# Mutating a minibinder against a flavin reductase family protein

The target is a flavin reductase family protein from Alicyclobacillaceae, or possibly one domain of it.

Target sequence: MVQTVDKTEFRKVLGQFATGVTVVTMEADDGIHGMTANSFTSVSLEPPLVLVCIAKGSRMAKHIQSSHSFCITILAAQQESLSRYFAGGRGLDVKPDFEFVPFSGTHRVAGGLGALACERADVFSAGDHDIVLGRVISLYRAEEAIEPLLFFAGAYAERRRDE

Starting binder sequence: SIRFEDFSPEVQAELQRLAEELGRLQDAWQEALGEGAPREEVGELAQASRVVAQAIVETIHENS

Predicted structure:
Amino acid sequence: MVQTVDKTEFRKVLGQFATGVTVVTMEADDGIHGMTANSFTSVSLEPPLVLVCIAKGSRMAKHIQSSHSFCITILAAQQESLSRYFAGGRGLDVKPDFEFVPFSGTHRVAGGLGALACERADVFSAGDHDIVLGRVISLYRAEEAIEPLLFFAGAYAERRRDE
Amino acid sequence: SIRFEDFSPEVQAELQRLAEELGRLQDAWQEALGEGAPREEVGELAQASRVVAQAIVETIHENS
């Protein structure tokens, strides 16, 4: 009878399941702010709800309290440097080129394969983080086939070799 | 509509525990990603975060 599994191997196996990468954006008085997030999760289809996790000490947390809306952009394969930029930017020699695009009263990041414009539905305060529920009010999906930015243990997306 | 304040104190305590765990994992993931850590490390943190986020969703559904 198997009693337990090795925790290191467990994490390695879980890492074989590819995950996407998102950037959460919000407009404030001093401009548009973004934060790379992997906690984006659907909550329900009806009503259309998602959740994200926001650190309370972040600039994003200040804006989520005063702003009713935000956007979640799903990043494309070529946007890896942008994902690092919105996660703090360490290890980048130069700021990546990108644009914000107006989207249903929010701003999406140009070049992604999809985006969700959200209104803040509720906030759960939990220690150093907030869980934010968003009601999805608008959807964007790129018409062109765009490869997603994926995190996959031991490899990036297979299509990078096409260059 | 889902409102967190409507859950029982016991459910709110479980959501607190899960949300704190999610927050720690997301902080570690963002730091690893921003520092350009190896793909395997970043991917493992991302998957762990996803598991906890799903547990939060399940807790919400079970008590809604």

All structures and binding changes here are computational predictions, unconfirmed by measurement.

## 1. I2L

In the binder's opening loop, I2 rests against target L49 and L133. Is the predicted effect of I2L on affinity positive, negative, or null?

Essentially null, so the starting design remains the parent sequence, the best so far. Leucine finds no lasting contact, which suggests that this hydrophobic patch contributes little.

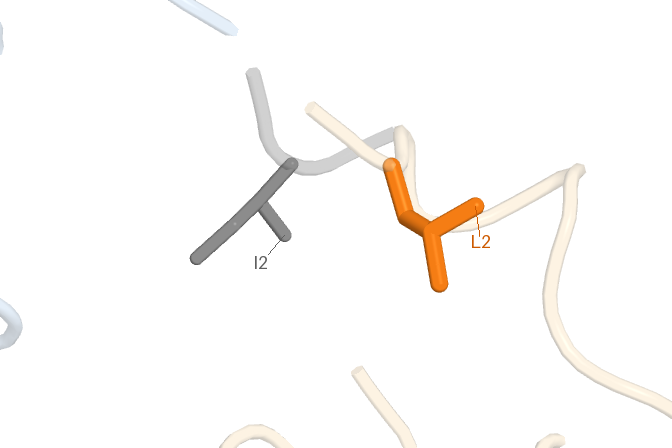
I2L, with the old binder overlaid on the new pose, the old side chain gray and the new one orange; target residues, blue elsewhere, are too distant to appear. These views use one predicted model apiece and draw its polar contacts as dashes; the discussion ignores those that don't recur across predictions.

## 2. L22F

Binder L22, in helix 1, lies against target S39 and C53. Briefly, what does L22F do to predicted binding?

Very little, and it is not kept. The ring touches target C53 and I131, while binder Q26 loses its hydrogen bond to target S39. There appears to be room for a larger residue, but no net reward.

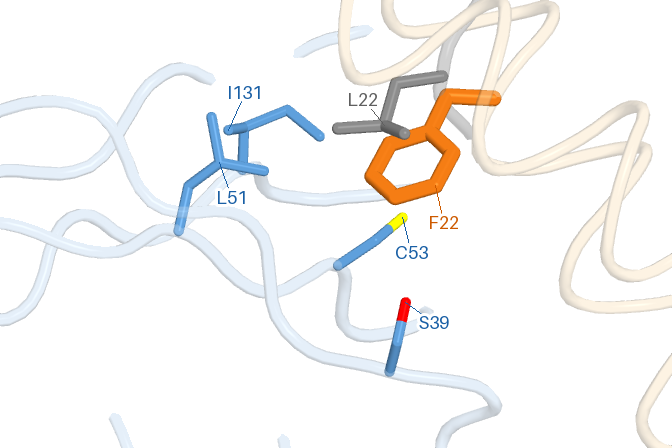
L22F beside target S39, L51, C53 and I131.

## 3. L22I

The same leucine, next to target S39 and C53, now becomes its isomer. Is L22I expected to improve binding, or is it a liability?

It's a liability, and leucine stays. Isoleucine touches the same residues, so its own contacts don't explain the result. Branching next to the backbone may disturb how the helix sits, and binder E20 does lose touch with target A126.

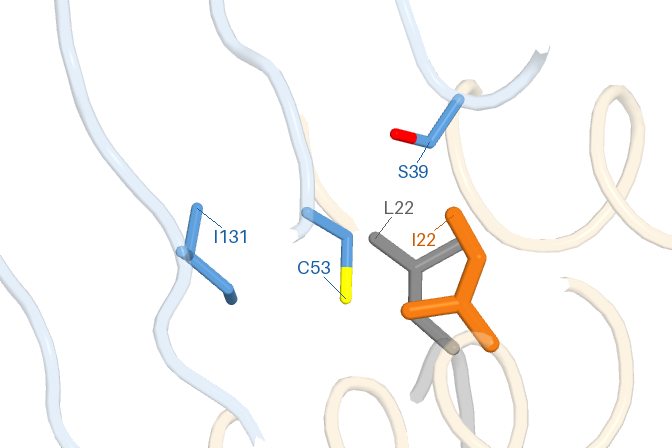
L22I with target S39, C53 and I131.

## 4. I56E

Binder I56, in helix 2, only grazes target L51 and I131. What is the expected affinity change for the I56E variant?

A large decrease, so it is discarded. Glutamate lies at the edge of target L51, F124 and I131, all hydrophobic. The likely cost is a charge partly removed from water with nothing to compensate it.

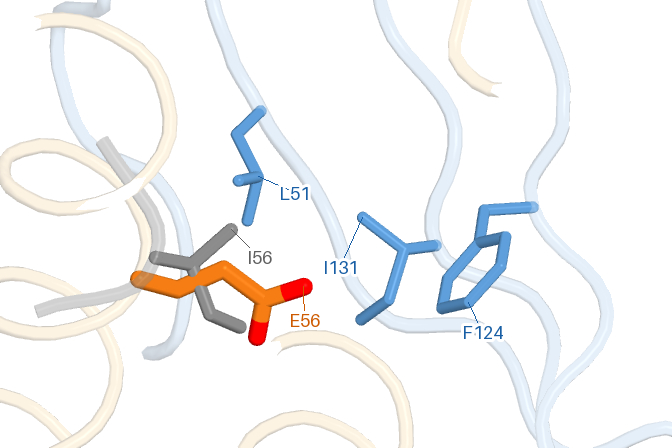
I56E near target L51, F124 and I131.

## 5. W29F

Binder W29, in helix 1, spreads over target V21, T36, A37 and N38. Is the computed effect of W29F on affinity positive, negative, or null?

Positive, and W29F enters the parent sequence. Phenylalanine meets target N38 and F151, and binder G34 gains a backbone hydrogen bond with target G91. The smaller ring may let this end of the helix settle more comfortably.

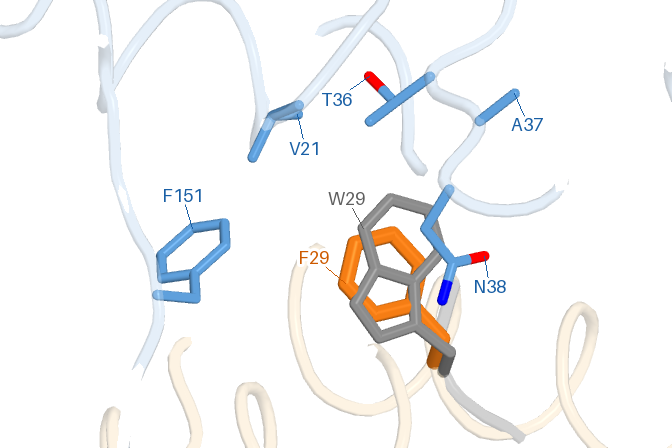
W29F among target V21, T36, A37, N38 and F151.

## 6. G23H

In helix 1, the backbone of binder G23 hydrogen-bonds to target H129. In short, how does G23H affect modelled binding?

It impairs it severely, and glycine stays. Histidine touches and hydrogen-bonds to target H129, but the original backbone bond is gone. A bulky side chain probably obstructs the helix's close approach.

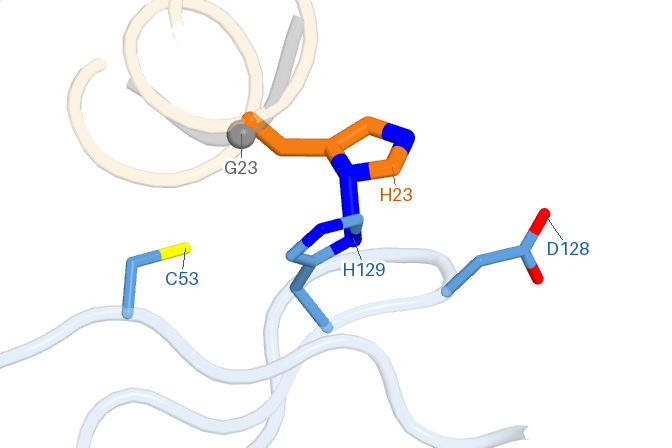
G23H with target C53, D128 and H129.

## 7. L33V

Late in helix 1, binder L33 nestles among target T36, S83, R84, A87 and F151. Does L33V improve predicted binding, or is it a liability?

Neither; it's about neutral, and the parent sequence stands. Valine loses target T36 but holds the rest, so a shorter hydrophobic side chain seems sufficient here.

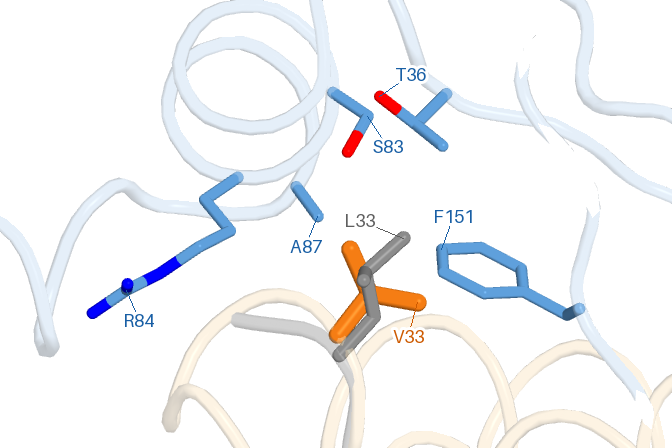
L33V among target T36, S83, R84, A87 and F151.

## 8. F4M

Binder F4, in the opening loop, contacts target D122, V123, F124 and L133, and its backbone hydrogen-bonds to D122. What affinity change should we expect from F4M?

A steep decrease, so phenylalanine stays. Methionine preserves the backbone bond but lies against only target F124. A flexible chain apparently cannot replace the broad, rigid ring on this strand surface.

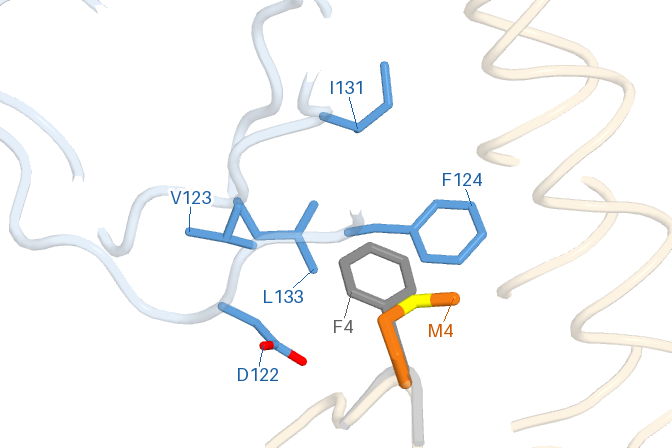
F4M with target D122, V123, F124, I131 and L133.

## 9. F4I + F29Q

Binder F4 covers the patch around target F124, while binder F29 touches target N38 and F151. Is the predicted effect of F4I + F29Q on affinity positive, negative, or null?

Strongly negative, and both are dropped. I4 retains only target F124, losing even the backbone bond to D122. Q29 hydrogen-bonds to target N38 but leaves F151. Given F4M, losing the ring at position 4 could be enough, although this pair cannot apportion the blame.

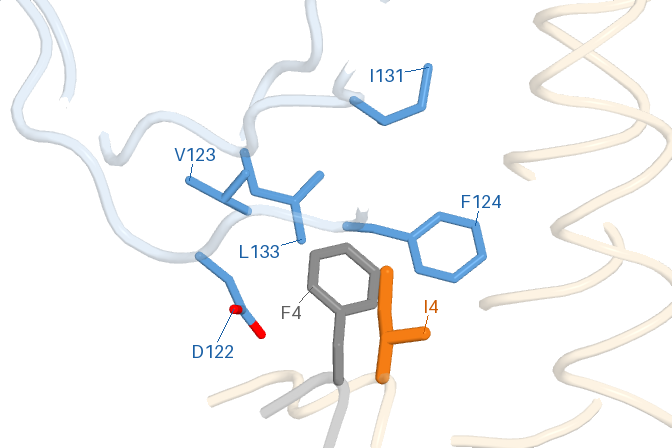
F4I with target D122, V123, F124, I131 and L133.

## 10. R39K

Binder R39, in helix 2, forms a salt bridge with target E80. Briefly, what does R39K mean for computed binding?

No real effect, and arginine remains. Lysine makes the same salt bridge, which suggests that either positive side chain can serve.

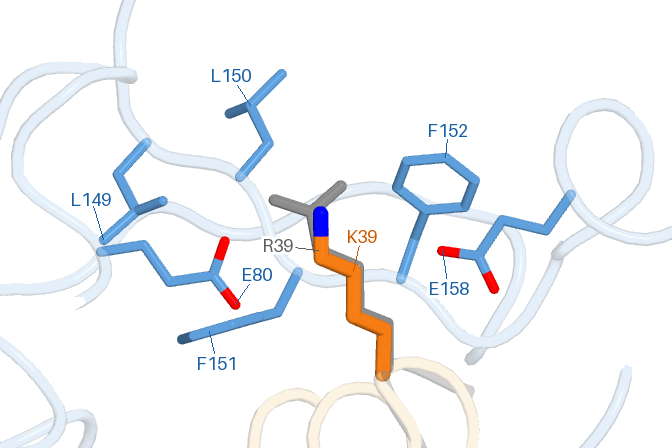
R39K near target E80, L150, F151 and E158.

## 11. I2N + R39Q

Binder I2 leans on target L49 and L133, and binder R39 pairs with target E80. Is I2N + R39Q predicted to help binding, or is it a liability?

It's a liability, and neither is kept. N2 has no stable partner. Q39 exchanges the salt bridge for a hydrogen bond to the backbone of target L150 and contacts with F151 and E158. Since I2L shed the same loop contacts harmlessly, the lost charge is a plausible cause, but a polar residue at position 2 may also cost something.

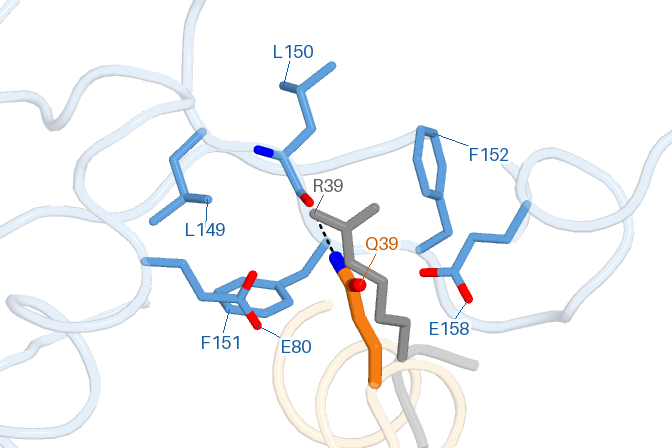
R39Q near target E80, L150, F151 and E158.

## 12. R50K

Binder R50, in helix 2, lies against target T19. What is the expected affinity change for the R50K variant?

None to speak of, so the parent sequence is unchanged. Lysine only brushes target T19, implying that close contact there is not essential.

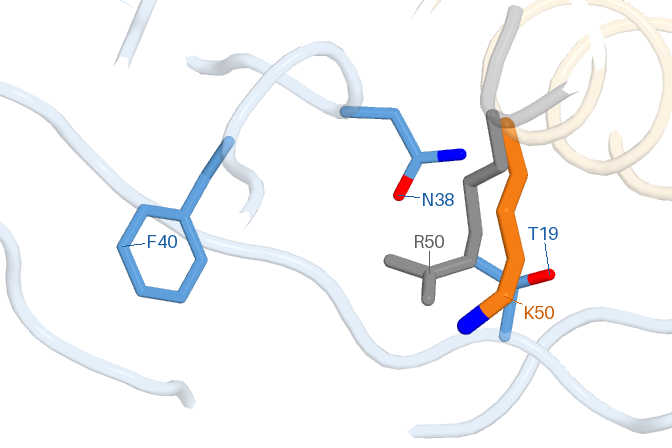
R50K with target T19, N38 and F40.

## 13. E44R

Binder E44, in helix 2, touches target K12. Is the modelled effect of the charge reversal E44R on affinity positive, negative, or null?

Positive, and E44R joins W29F in the parent sequence. Arginine merely skims target A153, so its own contacts explain little. The benefit may be indirect: binder R39 now reaches target F151 and hydrogen-bonds to the backbone of L150, though some contacts elsewhere disappear.

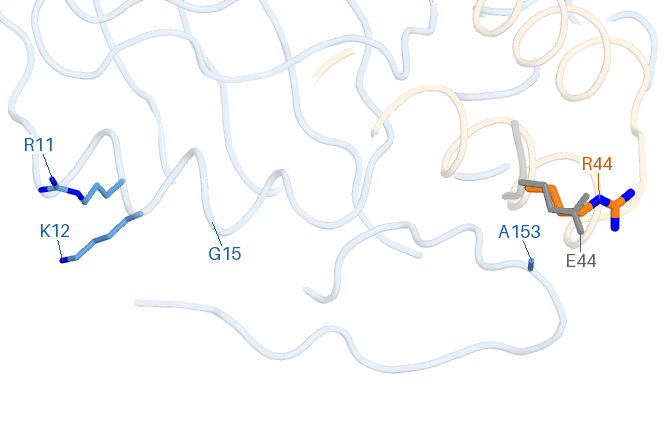
E44R with target R11, K12, G15 and A153.

## 14. A46I + A53L

Along helix 2, binder A46 scarcely reaches target N38, and binder A53 sits against target T41. In short, what does A46I + A53L do to predicted binding?

It improves it, and both are carried forward. I46 contacts target N38 and F151, while L53 spans target S39 and T41. Binder Q26 also shifts its hydrogen bonding from the backbone of target C53 to that of T36 and N38. The larger side chains probably fill space the alanines leave empty, but neither can be credited alone.

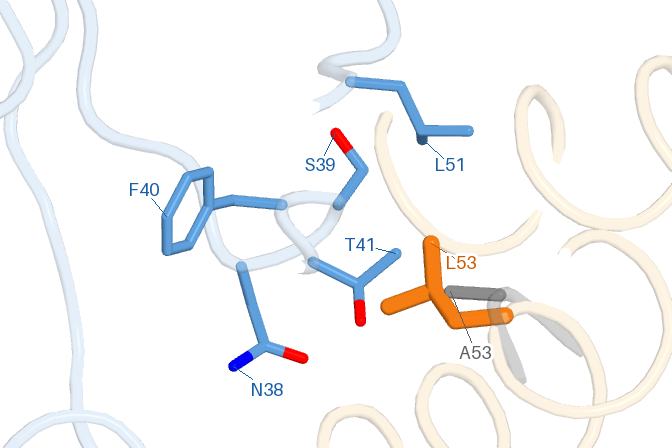
A53L with target N38, S39, F40, T41 and L51.

## 15. R3K

In the opening loop, binder R3 has only glancing contact with target D122. Does R3K improve computed binding, or is it a liability?

Neither, and it is not adopted. Lysine is similarly peripheral and carries the same charge, so the target probably encounters little difference.

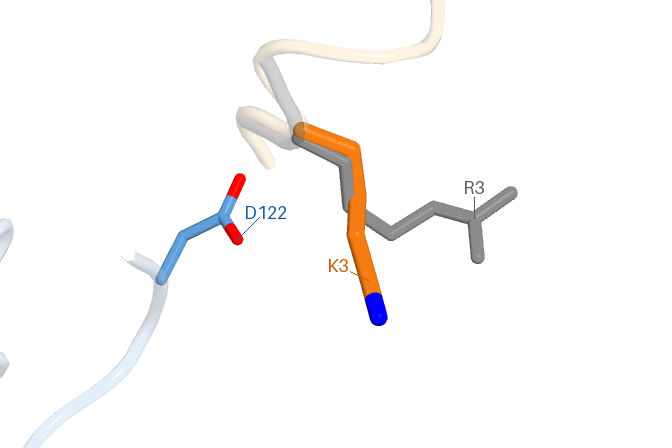
R3K beside target D122.

## 16. S49T

Binder S49, in helix 2, lies just within reach of target N38. What change in affinity is expected for S49T?

Hardly any, and serine stays. Threonine settles against target N38 and S39, but its extra methyl group seems to earn little beside these polar residues.

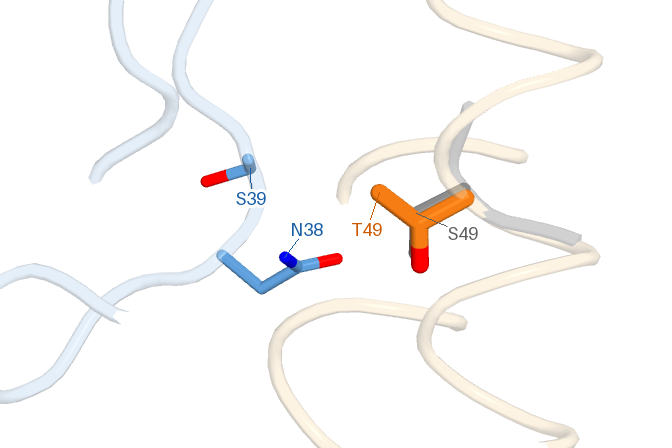
S49T beside target N38 and S39.

## 17. G23A

Binder G23, with its backbone bond to target H129, now receives just a methyl group. Is the predicted effect of G23A on affinity positive, negative, or null?

Negative, so glycine remains. Alanine touches target H129 but loses the backbone bond, and binder A19 and E20 lose target F124 and A126, respectively. Together with G23H, this suggests a fit too close for even a small side chain.

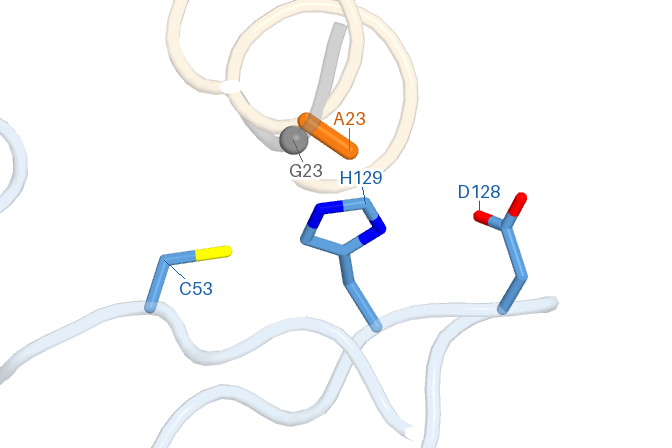
G23A with target C53, D128 and H129.

## 18. Q12H + Q47H

Binder Q12, in helix 1, rests on target F124, while binder Q47, in helix 2, has no consistent partner. Briefly, how does Q12H + Q47H affect modelled binding?

No appreciable effect, and neither is retained. H12 still meets target F124 and H47 remains unengaged, which fits an interface left much as it was.

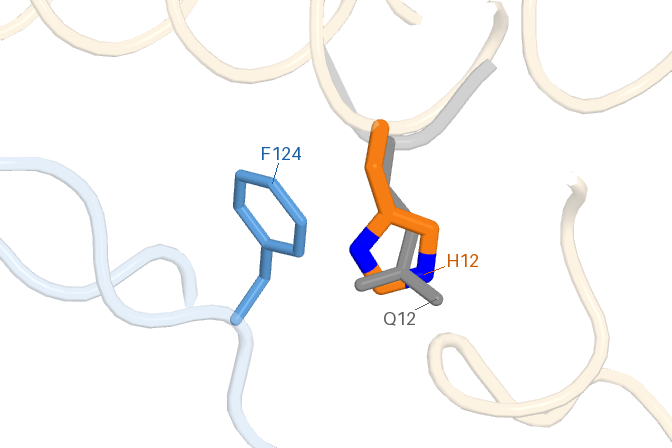
Q12H beside target F124.

## 19. V57I

Binder V57, late in helix 2, lightly brushes target T41, S42 and V43. Is V57I expected to improve binding, or is it a liability?

Neither; it's about neutral, and valine stays. Isoleucine makes firmer contact with target T41 and V43, but binder A19 loses target F124, so gains and losses may cancel.

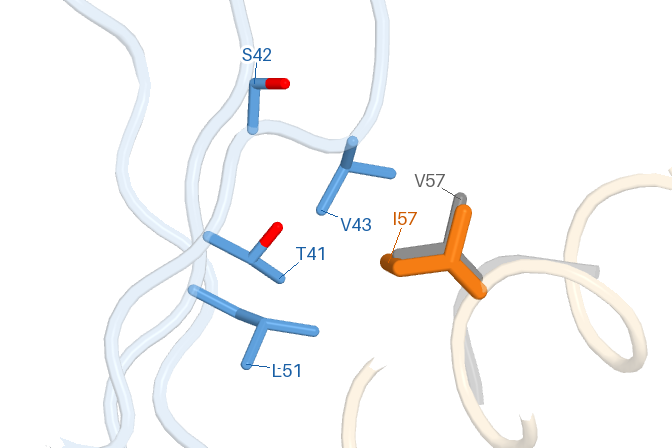
V57I with target T41, S42, V43 and L51.

## What this target wants from a binder

The best design carries W29F + E44R + A46I + A53L and is predicted to bind far better than the starting one, with a confidently modelled interface.

Final binder sequence: SIRFEDFSPEVQAELQRLAEELGRLQDAFQEALGEGAPREEVGRLIQASRVVLQAIVETIHENS

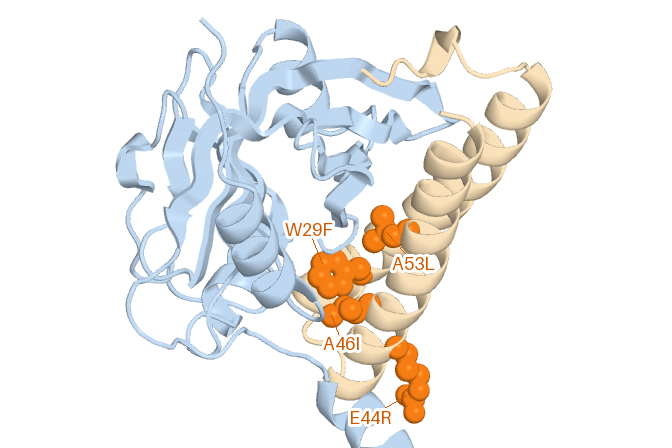
The final complex, with the target pale blue, the binder pale orange and the side chains that differ from the start as orange spheres.

In the binder's opening loop, the predictions favor an aromatic ring at position 4, covering target D122 to F124 and L133. In helix 1 they favor glycine at 23 against target H129, and phenylalanine over tryptophan at 29 near target N38. Position 22 accepts leucine or phenylalanine, and 33 accepts leucine or valine. Binder Q26, D27 and Q30 supply hydrogen bonds in the model, although no trial tests them.

In helix 2, the predictions favor the larger hydrophobic pair I46 and L53 along target N38 to T41, and arginine over glutamate at 44. Isoleucine suits the hydrophobic surroundings of position 56, and a positive residue at 39, facing target E80, is probably worth keeping.

They argue against giving up the ring at binder position 4, adding a side chain at 23, or placing isoleucine at 22 or glutamate at 56. Conservative swaps at 2, 3, 49, 50 and 57 bring no predicted advantage, even where they add contact.